Shaping a nanobody against a Leuconostoc ATP-binding cassette protein

The starting design is a 116-residue nanobody with no reliably predicted way of sitting on its target, an ATP-binding cassette domain-containing protein from Leuconostoc (possibly just one domain of it). Every structure and effect on binding here is a computed estimate, not a measurement.

Target: MPDGFISVPQFTELLSDSMQNNIVFGRDLDEQRYRELIDMLALTDIANKDGKIAIEKLSGGQKQRIALARALYQMPQVLFLDEAFSALDTQLATKILNYVAAMTDLTVVLVTHQANQLPKNFSIFELANHQLGRVG

Starting design: EVKLVESGGGLVQPGGSLRLSCAASGSISSYHIMGWYRQTPGKQRDLVADINKYGKTNYGDSVKGRFTISRDNTKNTVYLQMNSLKPEDTAVYYCYGFKNVDDEYWGQGTQVTVSS

In silico complex, binder last:
């Protein structure tokens, strides 16, 4: 993908590695940015372990939060979320979207079945009969 | 456990000003978002303004240019300065705090009424 475009799929494969390596993902460590993301996404307890994360013990919502942290760590200009909140309840997803909308000049494209929970600054489009129409 | 307490609501004439305060019982420096929502009977709470821990602000379209949000981490307080008030601004105003995805907090609300 070109610089500044990051896509988060519905199911993201995590590494059998530390939380830090899963989020930093081969880039330079910015300790403040890393700490901010794990604090905001409530990943601090997992991130404090010295060893590899136990992927099989993570909830689907925890996996999705780690995947989102990985994407946000890269500071994208455009973030594409393809059902990335499917394992999170609607209230939690709304909180994350409000935070993301408030923090950056980030463009977010979200594919979801739960459009009624989106922040007000989202333009809502419905795909019907292979056509895209604005509905809000 | 954190408590948010609003103050500064009341009755004001159109064109007037009010300043709302939201005092937190603990440190707000760790809150990623602090803000204000408002609600009229029979409607959902609408975003009025929020401010992140680094000072970036976001405003609802109907209040841009008239309302200003600020936070004072040393006083653990968030302010909403409301100028050029209109009857449409009449609502219960709620203070909101977002610490992380597991921890959000709401105040009890304060009534603002704009009427001649």
């Amino acid at each position: 993908m070109p610089d500044g475009f990051i896509s988060v799929p519905q199911f993201t494969e995590l590494l059998s590695d530390s939380m830090q390596n899963n989020i930093v993902f081969g880039r330079d460590l910015d300790e403040q940015r890393y700490r901010e993301l794990i604090d905001m996404l409530a990943l601090t307890d997992i991130a404090n372990k010295d060893g590899k994360i136990a992927i099989e013990k993570l909830s689907g919502g925890q996996k999705q939060r780690i995947a989102l942290a990985r994407a946000l760590y890269q500071m994208p200009q455009v973030l594409f979320l393809d059902e990335a909140f499917s394992a999170l309840d609607t209230q939690l997803a709304t909180k994350i979207l409000n935070y993301v909308a408030a923090m950056t000049d980030l463009t977010v494209v979200l594919v979801t079945h739960q459009a009624n929970q989106l922040p007000k600054n989202f333009s809502i489009f419905e795909l019907a009969n292979h056509q895209l129409g604005r509905v809000g | 456990e954190v408590k948010l307490v609003e103050s500064g609501g009341g009755l004001v004439q159109p064109g007037g000003s009010l300043r709302l305060s939201c005092a937190a019982s603990g440190s707000i420096s760790s809150y990623h978002i602090m803000g204000w929502y408002r609600q009229t009977p029979g409607k959902q709470r609408d975003l009025v303004a929020d401010i992140n821990k680094y000072g970036k602000t976001n405003y609802g379209d109907s209040v841009k240019g008239r309302f200003t949000i600020s936070r004072d981490n040393t006083k653990n307080t968030v302010y909403l300065q409301m100028n050029s008030l209109k009857p449409e601004d009449t609502a219960v105003y709620y203070c909101y705090g977002f610490k992380n995805v597991d921890d959000e907090y709401w105040g009890q609300g304060t009534q603002v009424t704009v009427s001649s």

Numbering runs sequentially along each chain, without an antibody scheme. Changes are always in the binder, and each mutant is compared with the parent sequence, meaning the best design so far.

Do Lys56Arg, Phe98Trp and Asp102Glu push the predicted affinity up or down?

Result: Up, and this mutant becomes the parent sequence. A defined pose appears. In CDR2, Arg56 hydrogen-bonds to the backbone of target Ala102. In CDR3, Trp98 lies against target Met40, Lys95, Ile96 and Tyr99, while Glu102 touches target Ala42 and forms a salt bridge with target Arg65. All three side chains are larger and may reach the surface more easily, but their contributions cannot be separated.

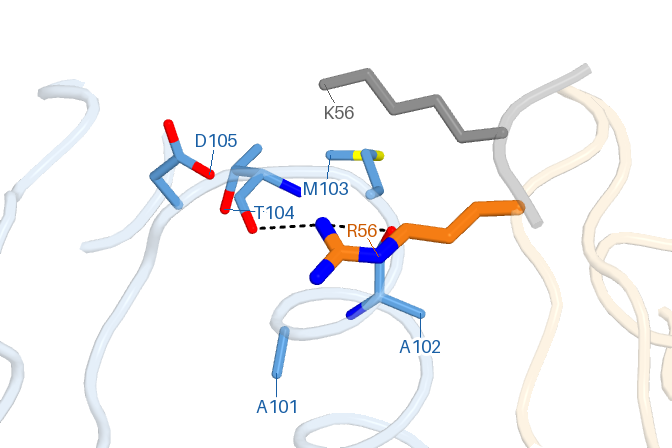
Lys56Arg near target Ala102 and Thr104, with the old side chain gray, the new one orange and target residues blue. Dashes in these pictures mark polar contacts in a single prediction; only those that persist from model to model count as bonds in the text.

Do Tyr96Trp, Asn100Leu and Glu102Ile, all in CDR3, reduce the binder's predicted hold on the target?

Result: Yes, severely, and no reliable pose remains. In the parent sequence, Tyr96 grazes target Lys95, Asn100 rests on target Met40 and Ala42, and Glu102 pairs with target Arg65. Isoleucine cannot supply that charge, which is one plausible cost.

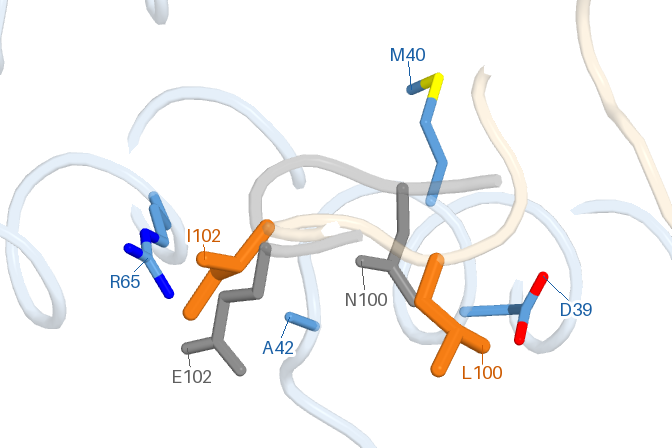
Glu102Ile and Asn100Leu laid onto the earlier pose, near target Met40, Ala42 and Arg65.

How does the mutant with Arg56Phe and Asn100Val bind in the model, compared with the parent sequence?

Result: Far more weakly, without a settled position. Phenylalanine's side chain cannot donate a hydrogen bond to the backbone of target Ala102 as arginine does. Valine also replaces the polar amide beside target Met40 and Ala42, so either change could be responsible.

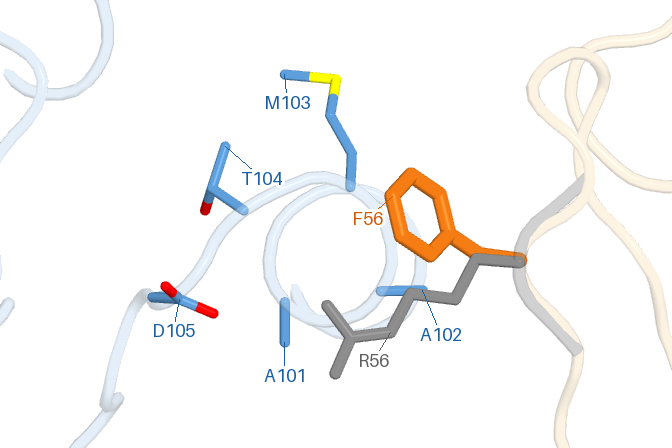
Arg56Phe laid onto the earlier pose, near target Ala102, Met103 and Thr104.

Which way do His32Arg and Glu102Phe move the computed affinity?

Result: Down. His32 in CDR1 hydrogen-bonds to target Glu36, and its replacement forms salt bridges with both target Glu36 and Asp39. Phe102, however, only leans on target Ala42 and Arg65, giving up the charge pair. Binder Tyr54 also loses its hydrogen bond to target Glu36, and binder Val101 its contact with target Arg65. The new salt bridges apparently do not cover these losses.

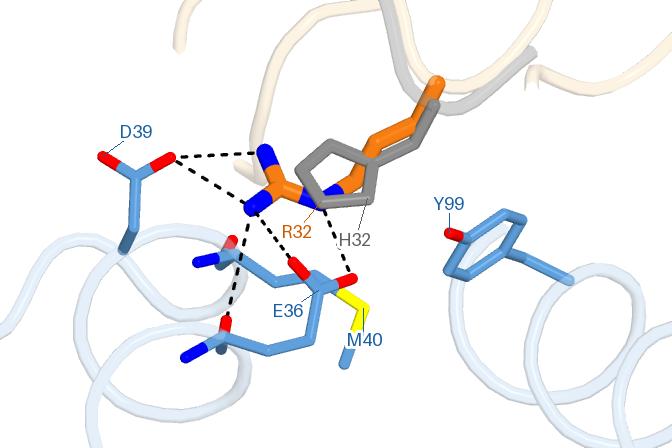
His32Arg beside target Glu36, Asp39, Met40 and Tyr99.

Is the modelled hold reduced by Tyr54Asp and Asn100Ser?

Result: Yes, it is reduced, and the pose becomes uncertain. Tyr54 in CDR2 hydrogen-bonds to target Glu36 and touches target Met103. Aspartate lacks the ring and could be repelled by that glutamate, while the short Ser100 may struggle to reach target Met40 and Ala42.

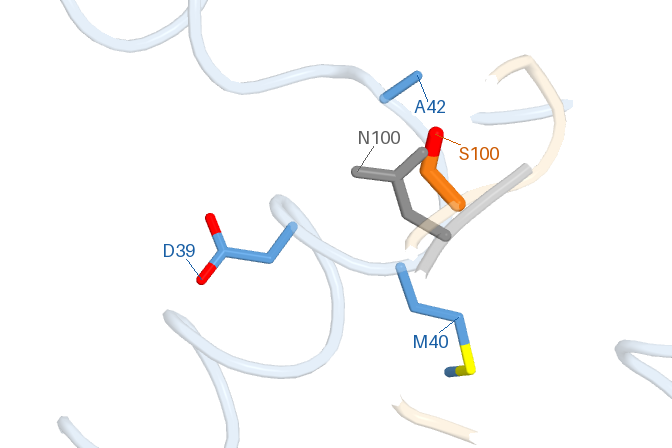
Asn100Ser near target Asp39, Met40 and Ala42.

Compared with the parent sequence, what binding is expected with Ile33Tyr and Trp98Arg?

Result: Much weaker binding, with no dependable placement. Ile33 in CDR1 touches target Tyr99, and Trp98 covers a largely nonpolar patch. Arginine replaces that broad ring with a positive charge near target Lys95, a likely mismatch, although the tyrosine may contribute too.

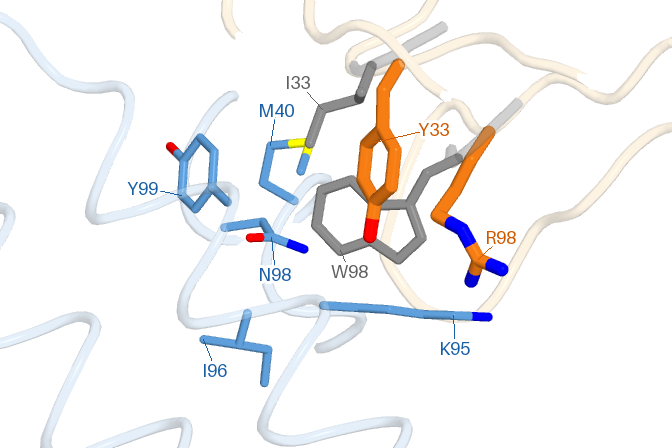
Trp98Arg and Ile33Tyr near target Met40, Lys95, Ile96 and Tyr99.

Does predicted affinity rise or fall with Arg56Ile and Val101Thr?

Result: It falls steeply, and the binder has no clear pose. Val101 makes a backbone-to-backbone hydrogen bond with target Met40 and nestles among target Leu41, Ala42, Arg65, Leu92 and Ile96. Threonine has a similar shape but brings a hydroxyl into this mostly greasy pocket. Ile56, meanwhile, cannot reproduce arginine's side-chain hydrogen bond.

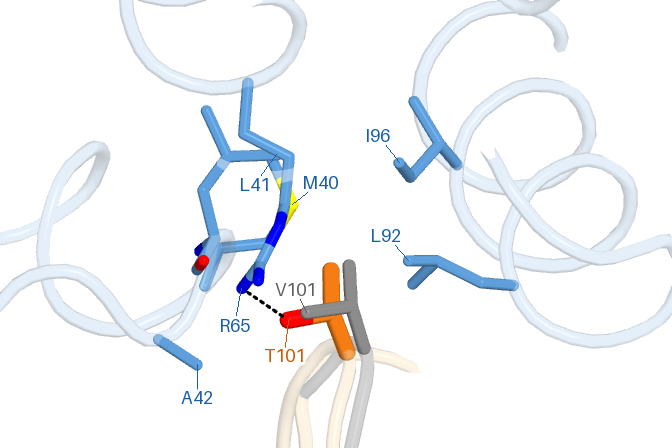
Val101Thr among target Met40, Leu41, Leu92 and Ile96.

Do Asp50Ser and Asn52Arg, both in CDR2, loosen the computed hold?

Result: Yes, greatly, leaving no trustworthy pose. Asp50 has no consistent target contact, while Asn52 rests on target Tyr99. A long arginine might crowd that spot, but the contacts alone do not explain the loss.

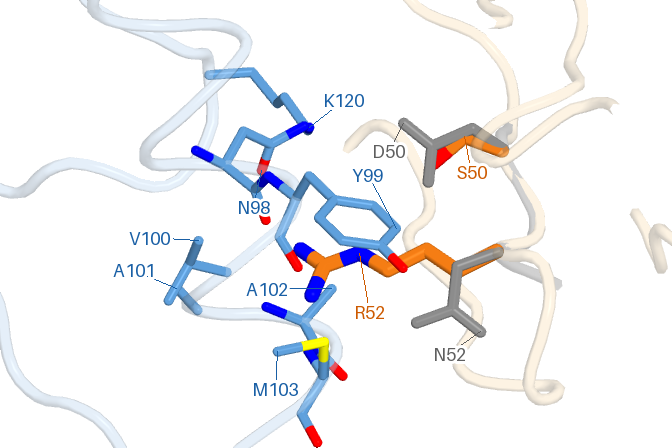
Asn52Arg and Asp50Ser laid onto the earlier pose, near target Tyr99, Ala102 and Met103.

How does the mutant with Val101Ile and Glu104Asp compare with the parent sequence in predicted binding?

Result: It binds more tightly, and both changes are carried forward. Ile101 keeps valine's contacts and also reaches target Ala93. Asp104, in CDR3, trades a salt bridge with target Lys95 for contact with target Leu92. At target Glu36, binder Tyr54 gains packing, while binder His32 and Lys53 lose a hydrogen bond and a salt bridge, respectively. Fuller occupation of the pocket may outweigh these polar losses, though neither change is tested alone.

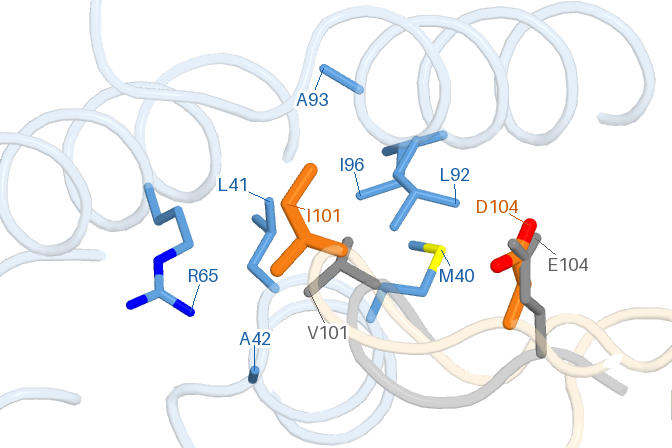
Val101Ile and Glu104Asp, with target Leu41, Leu92, Ala93 and Ile96.

Do Ile33Trp and Asn100Ser send the modelled affinity up or down?

Result: Far down, with no stable placement. In the parent sequence, Ile33 touches target Tyr99 and Asn100 touches target Met40. Ser100 again appears in a weaker mutant, which casts suspicion on it, but this pair cannot show what the larger Trp33 does by itself.

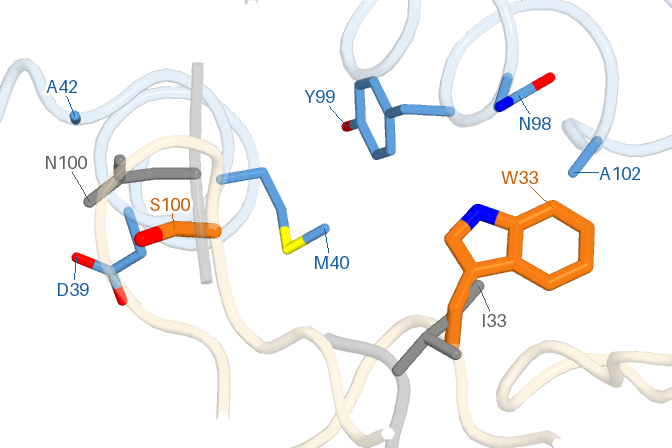
Asn100Ser and Ile33Trp near target Met40, Ala42, Tyr99 and Ala102.

Is the expected hold diminished by His32Tyr, Ile101Ser and Asp103Leu?

Result: Yes, drastically, and the pose is unresolved. His32 fits against target Glu36, Asp39, Met40 and Tyr99, where tyrosine needs more room. Asp103 in CDR3 only brushes target Leu92. The clearest suspect is Ser101, since a small polar side chain would leave much of the hydrophobic pocket empty.

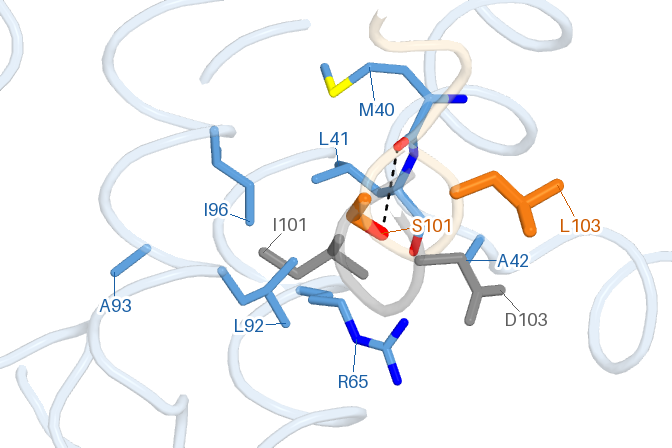
Ile101Ser and Asp103Leu, with target Leu41, Leu92, Ala93 and Ile96.

How does binding with His32Ile and Ile101Val compare with that of the parent sequence in the model?

Result: It is much weaker, with no convincing pose. Valine occupies the pocket by target Leu41 and Ile96 in an earlier parent sequence, so suspicion falls more on Ile32. It removes a polar ring from beside the acidic target Glu36 and Asp39.

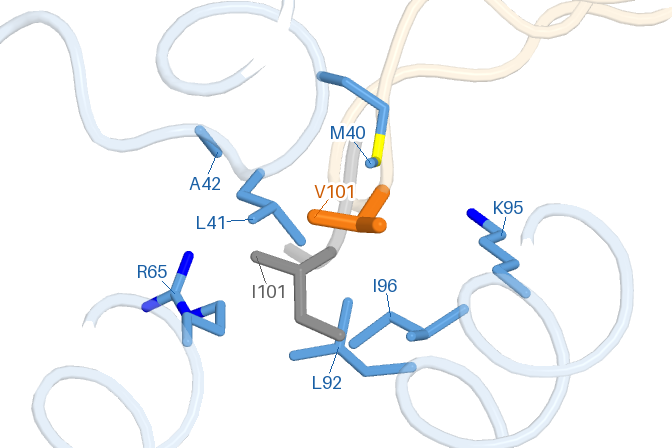
Ile101Val among target Met40, Leu41, Leu92 and Ile96.

Do Arg56Lys, Glu102Asp and Glu104's return through Asp104Glu raise or lower the predicted affinity?

Result: They lower it, although each keeps its charge. Lys56 still hydrogen-bonds to target Ala102. Asp102 retains the salt bridge with target Arg65 but no longer packs against it or target Ala42. Glu104 leaves target Leu92 to pair with target Lys95, and binder His32 and Lys53 regain their polar bonds to target Glu36. Yet binder His32, Tyr54 and Tyr96 each lose a packing contact, suggesting that close fit matters more here than extra polar bonds.

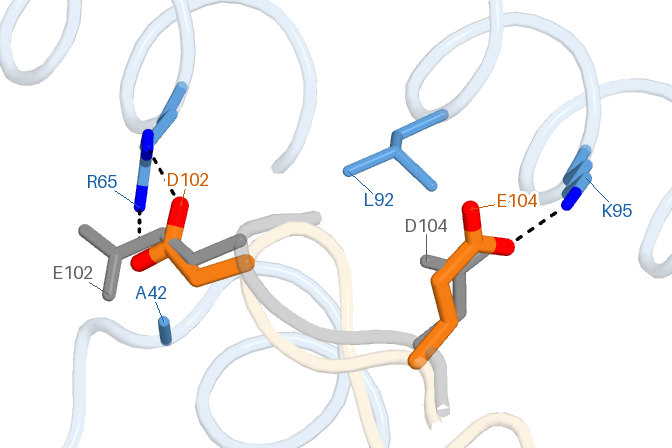
Glu102Asp and Asp104Glu near target Ala42, Arg65, Leu92 and Lys95.

Do Tyr96Lys and Ile101Thr weaken the modelled hold?

Result: Yes, by a wide margin, and no firm pose emerges. Tyr96 lies against target Lys95, so a lysine there could face a like charge. Threonine again makes the pocket residue polar, probably a poor match for target Leu41, Leu92 and Ile96.

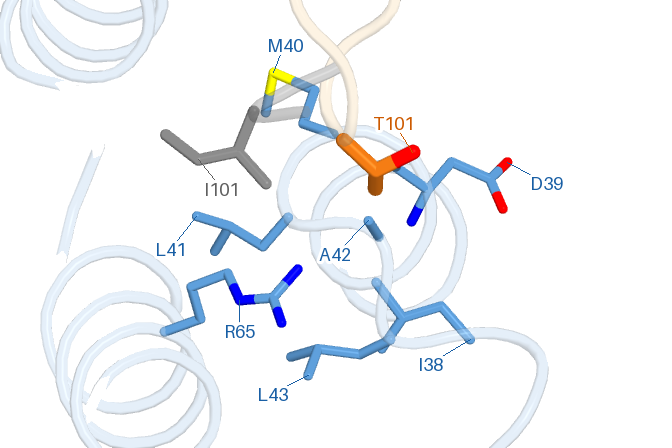
Ile101Thr laid onto the earlier pose, near target Met40, Leu41, Ala42 and Arg65.

What binding is predicted with Trp98Phe and Asn100Thr, relative to the parent sequence?

Result: Far weaker binding, without a reliable pose. Phenylalanine offers less surface than tryptophan to target Lys95, Ile96 and Tyr99, and threonine alters the residue touching target Met40. Every replacement of Asn100 so far accompanies a loss, always alongside other changes. Asparagine might help shape the loop, something its modest contacts would not reveal.

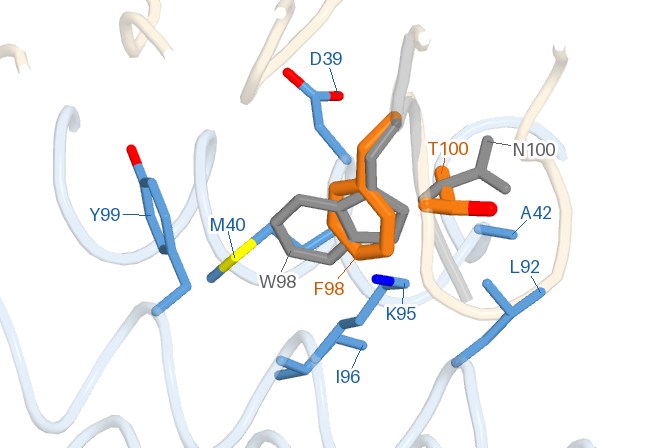
Trp98Phe and Asn100Thr laid onto the earlier pose, near target Met40, Lys95, Ile96 and Tyr99.

In which direction do Tyr96Trp and Asp104Ser shift the computed affinity?

Result: Sharply down, with the placement left in doubt. Tyr96 touches target Lys95 and Asp104 touches target Leu92. Extra bulk or the loss of a negative charge near the lysine could matter, but such light contacts leave the size of the drop unexplained.

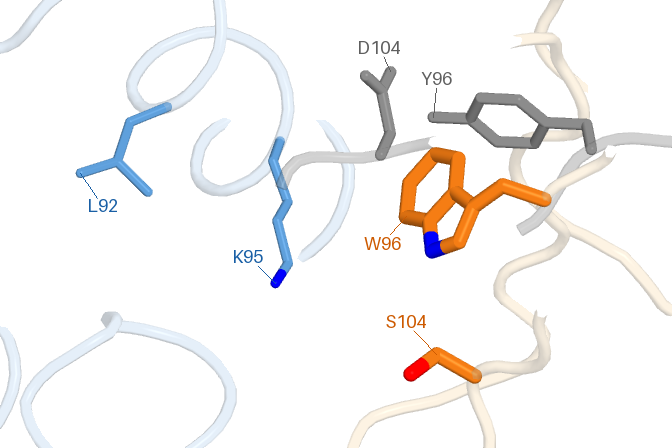
Tyr96Trp and Asp104Ser near target Leu92 and Lys95.

Do Ile33Trp and Asn52Pro reduce the predicted hold?

Result: No, the hold becomes much firmer, and this mutant is the new parent sequence. Where Ile33 touches only target Tyr99, Trp33 spreads across target Asn98, Tyr99 and Ala102. Residue 52 moves its contact from target Tyr99 to Ala102, so the compact proline may make room for the ring or steady CDR2.

Binder His32 and Lys53 recover their polar bonds to target Glu36, and Arg56 now bonds to target Ala102 through its own backbone. Binder Tyr96 loses contact with target Lys95, and Trp98 with target Ile96. Since Trp33 fares poorly when paired with Ser100, its value may depend on the accompanying residues.

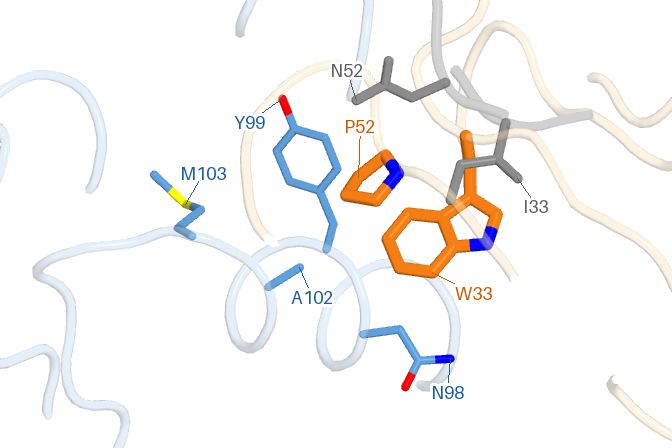
Ile33Trp and Asn52Pro beside target Asn98, Tyr99, Ala102 and Met103.

How does the mutant with Arg56Tyr and Trp98Glu bind in the model, set against the parent sequence?

Result: Far more weakly, and in a different pose. Residue 56 leaves target Ala102 and Thr104 for target Gln10. Glu98 pairs with target Arg65, whereas tryptophan covers target Met40, Lys95 and Tyr99. Losing that ring plausibly unseats the binder, though the two changes are not separated.

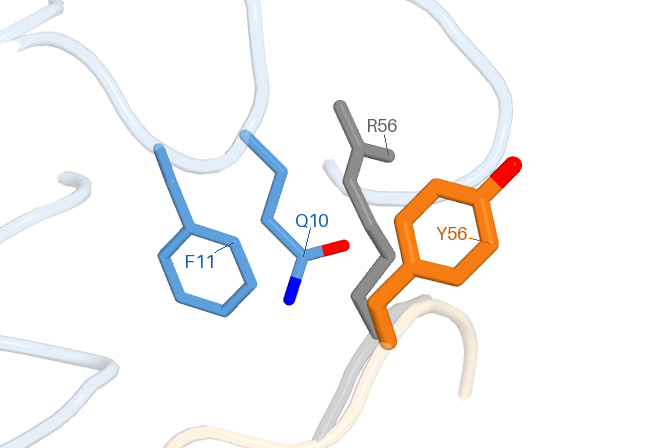
Arg56Tyr near target Gln10 and Phe11, with the old binder laid onto the new pose.

The best design overall carries Ile33Trp, Asn52Pro, Lys56Arg, Phe98Trp, Val101Ile, Asp102Glu and Glu104Asp. Its predicted binding is far better than that of the start, with moderate confidence in the interface.

Final design: EVKLVESGGGLVQPGGSLRLSCAASGSISSYHWMGWYRQTPGKQRDLVADIPKYGRTNYGDSVKGRFTISRDNTKNTVYLQMNSLKPEDTAVYYCYGWKNIEDDYWGQGTQVTVSS

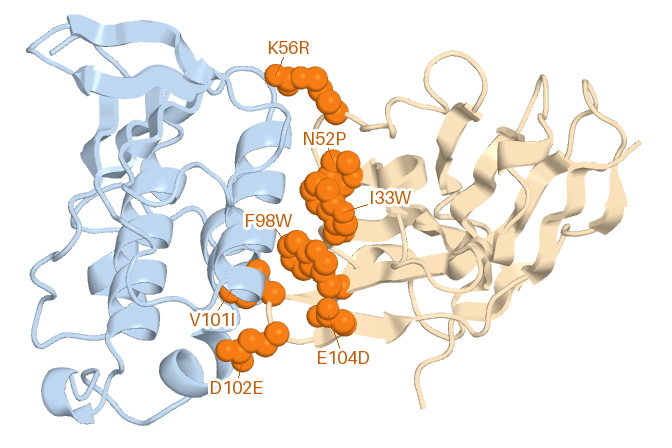
The final complex, with the target pale blue, the binder pale orange and side chains that differ from the start as orange spheres.

The predictions favor a hydrophobic center on this mostly helical site, with the caution that no change is tested alone. Binder position 101 suits isoleucine, which packs among target Leu41, Leu92 and Ile96 while its backbone bonds to target Met40. Tryptophans at binder positions 33 and 98 both meet target Tyr99, with proline at 52 accompanying the first.

Around that center, the models favor complementary polar residues: binder His32 and Lys53 toward target Glu36, Glu102 toward target Arg65, and Asp104 toward target Lys95, a salt bridge present in the final model. They also favor keeping the binder's Tyr54 against target Glu36, Arg56 beside target Ala102, Asn100 against target Met40, and Tyr96.

The predictions argue against polar side chains at binder position 101, charged or smaller ones at 98, nonpolar or aromatic ones at 56, and removing the negative charge at 102. Added salt bridges do not reliably improve predicted binding when packing or other contacts are lost with them.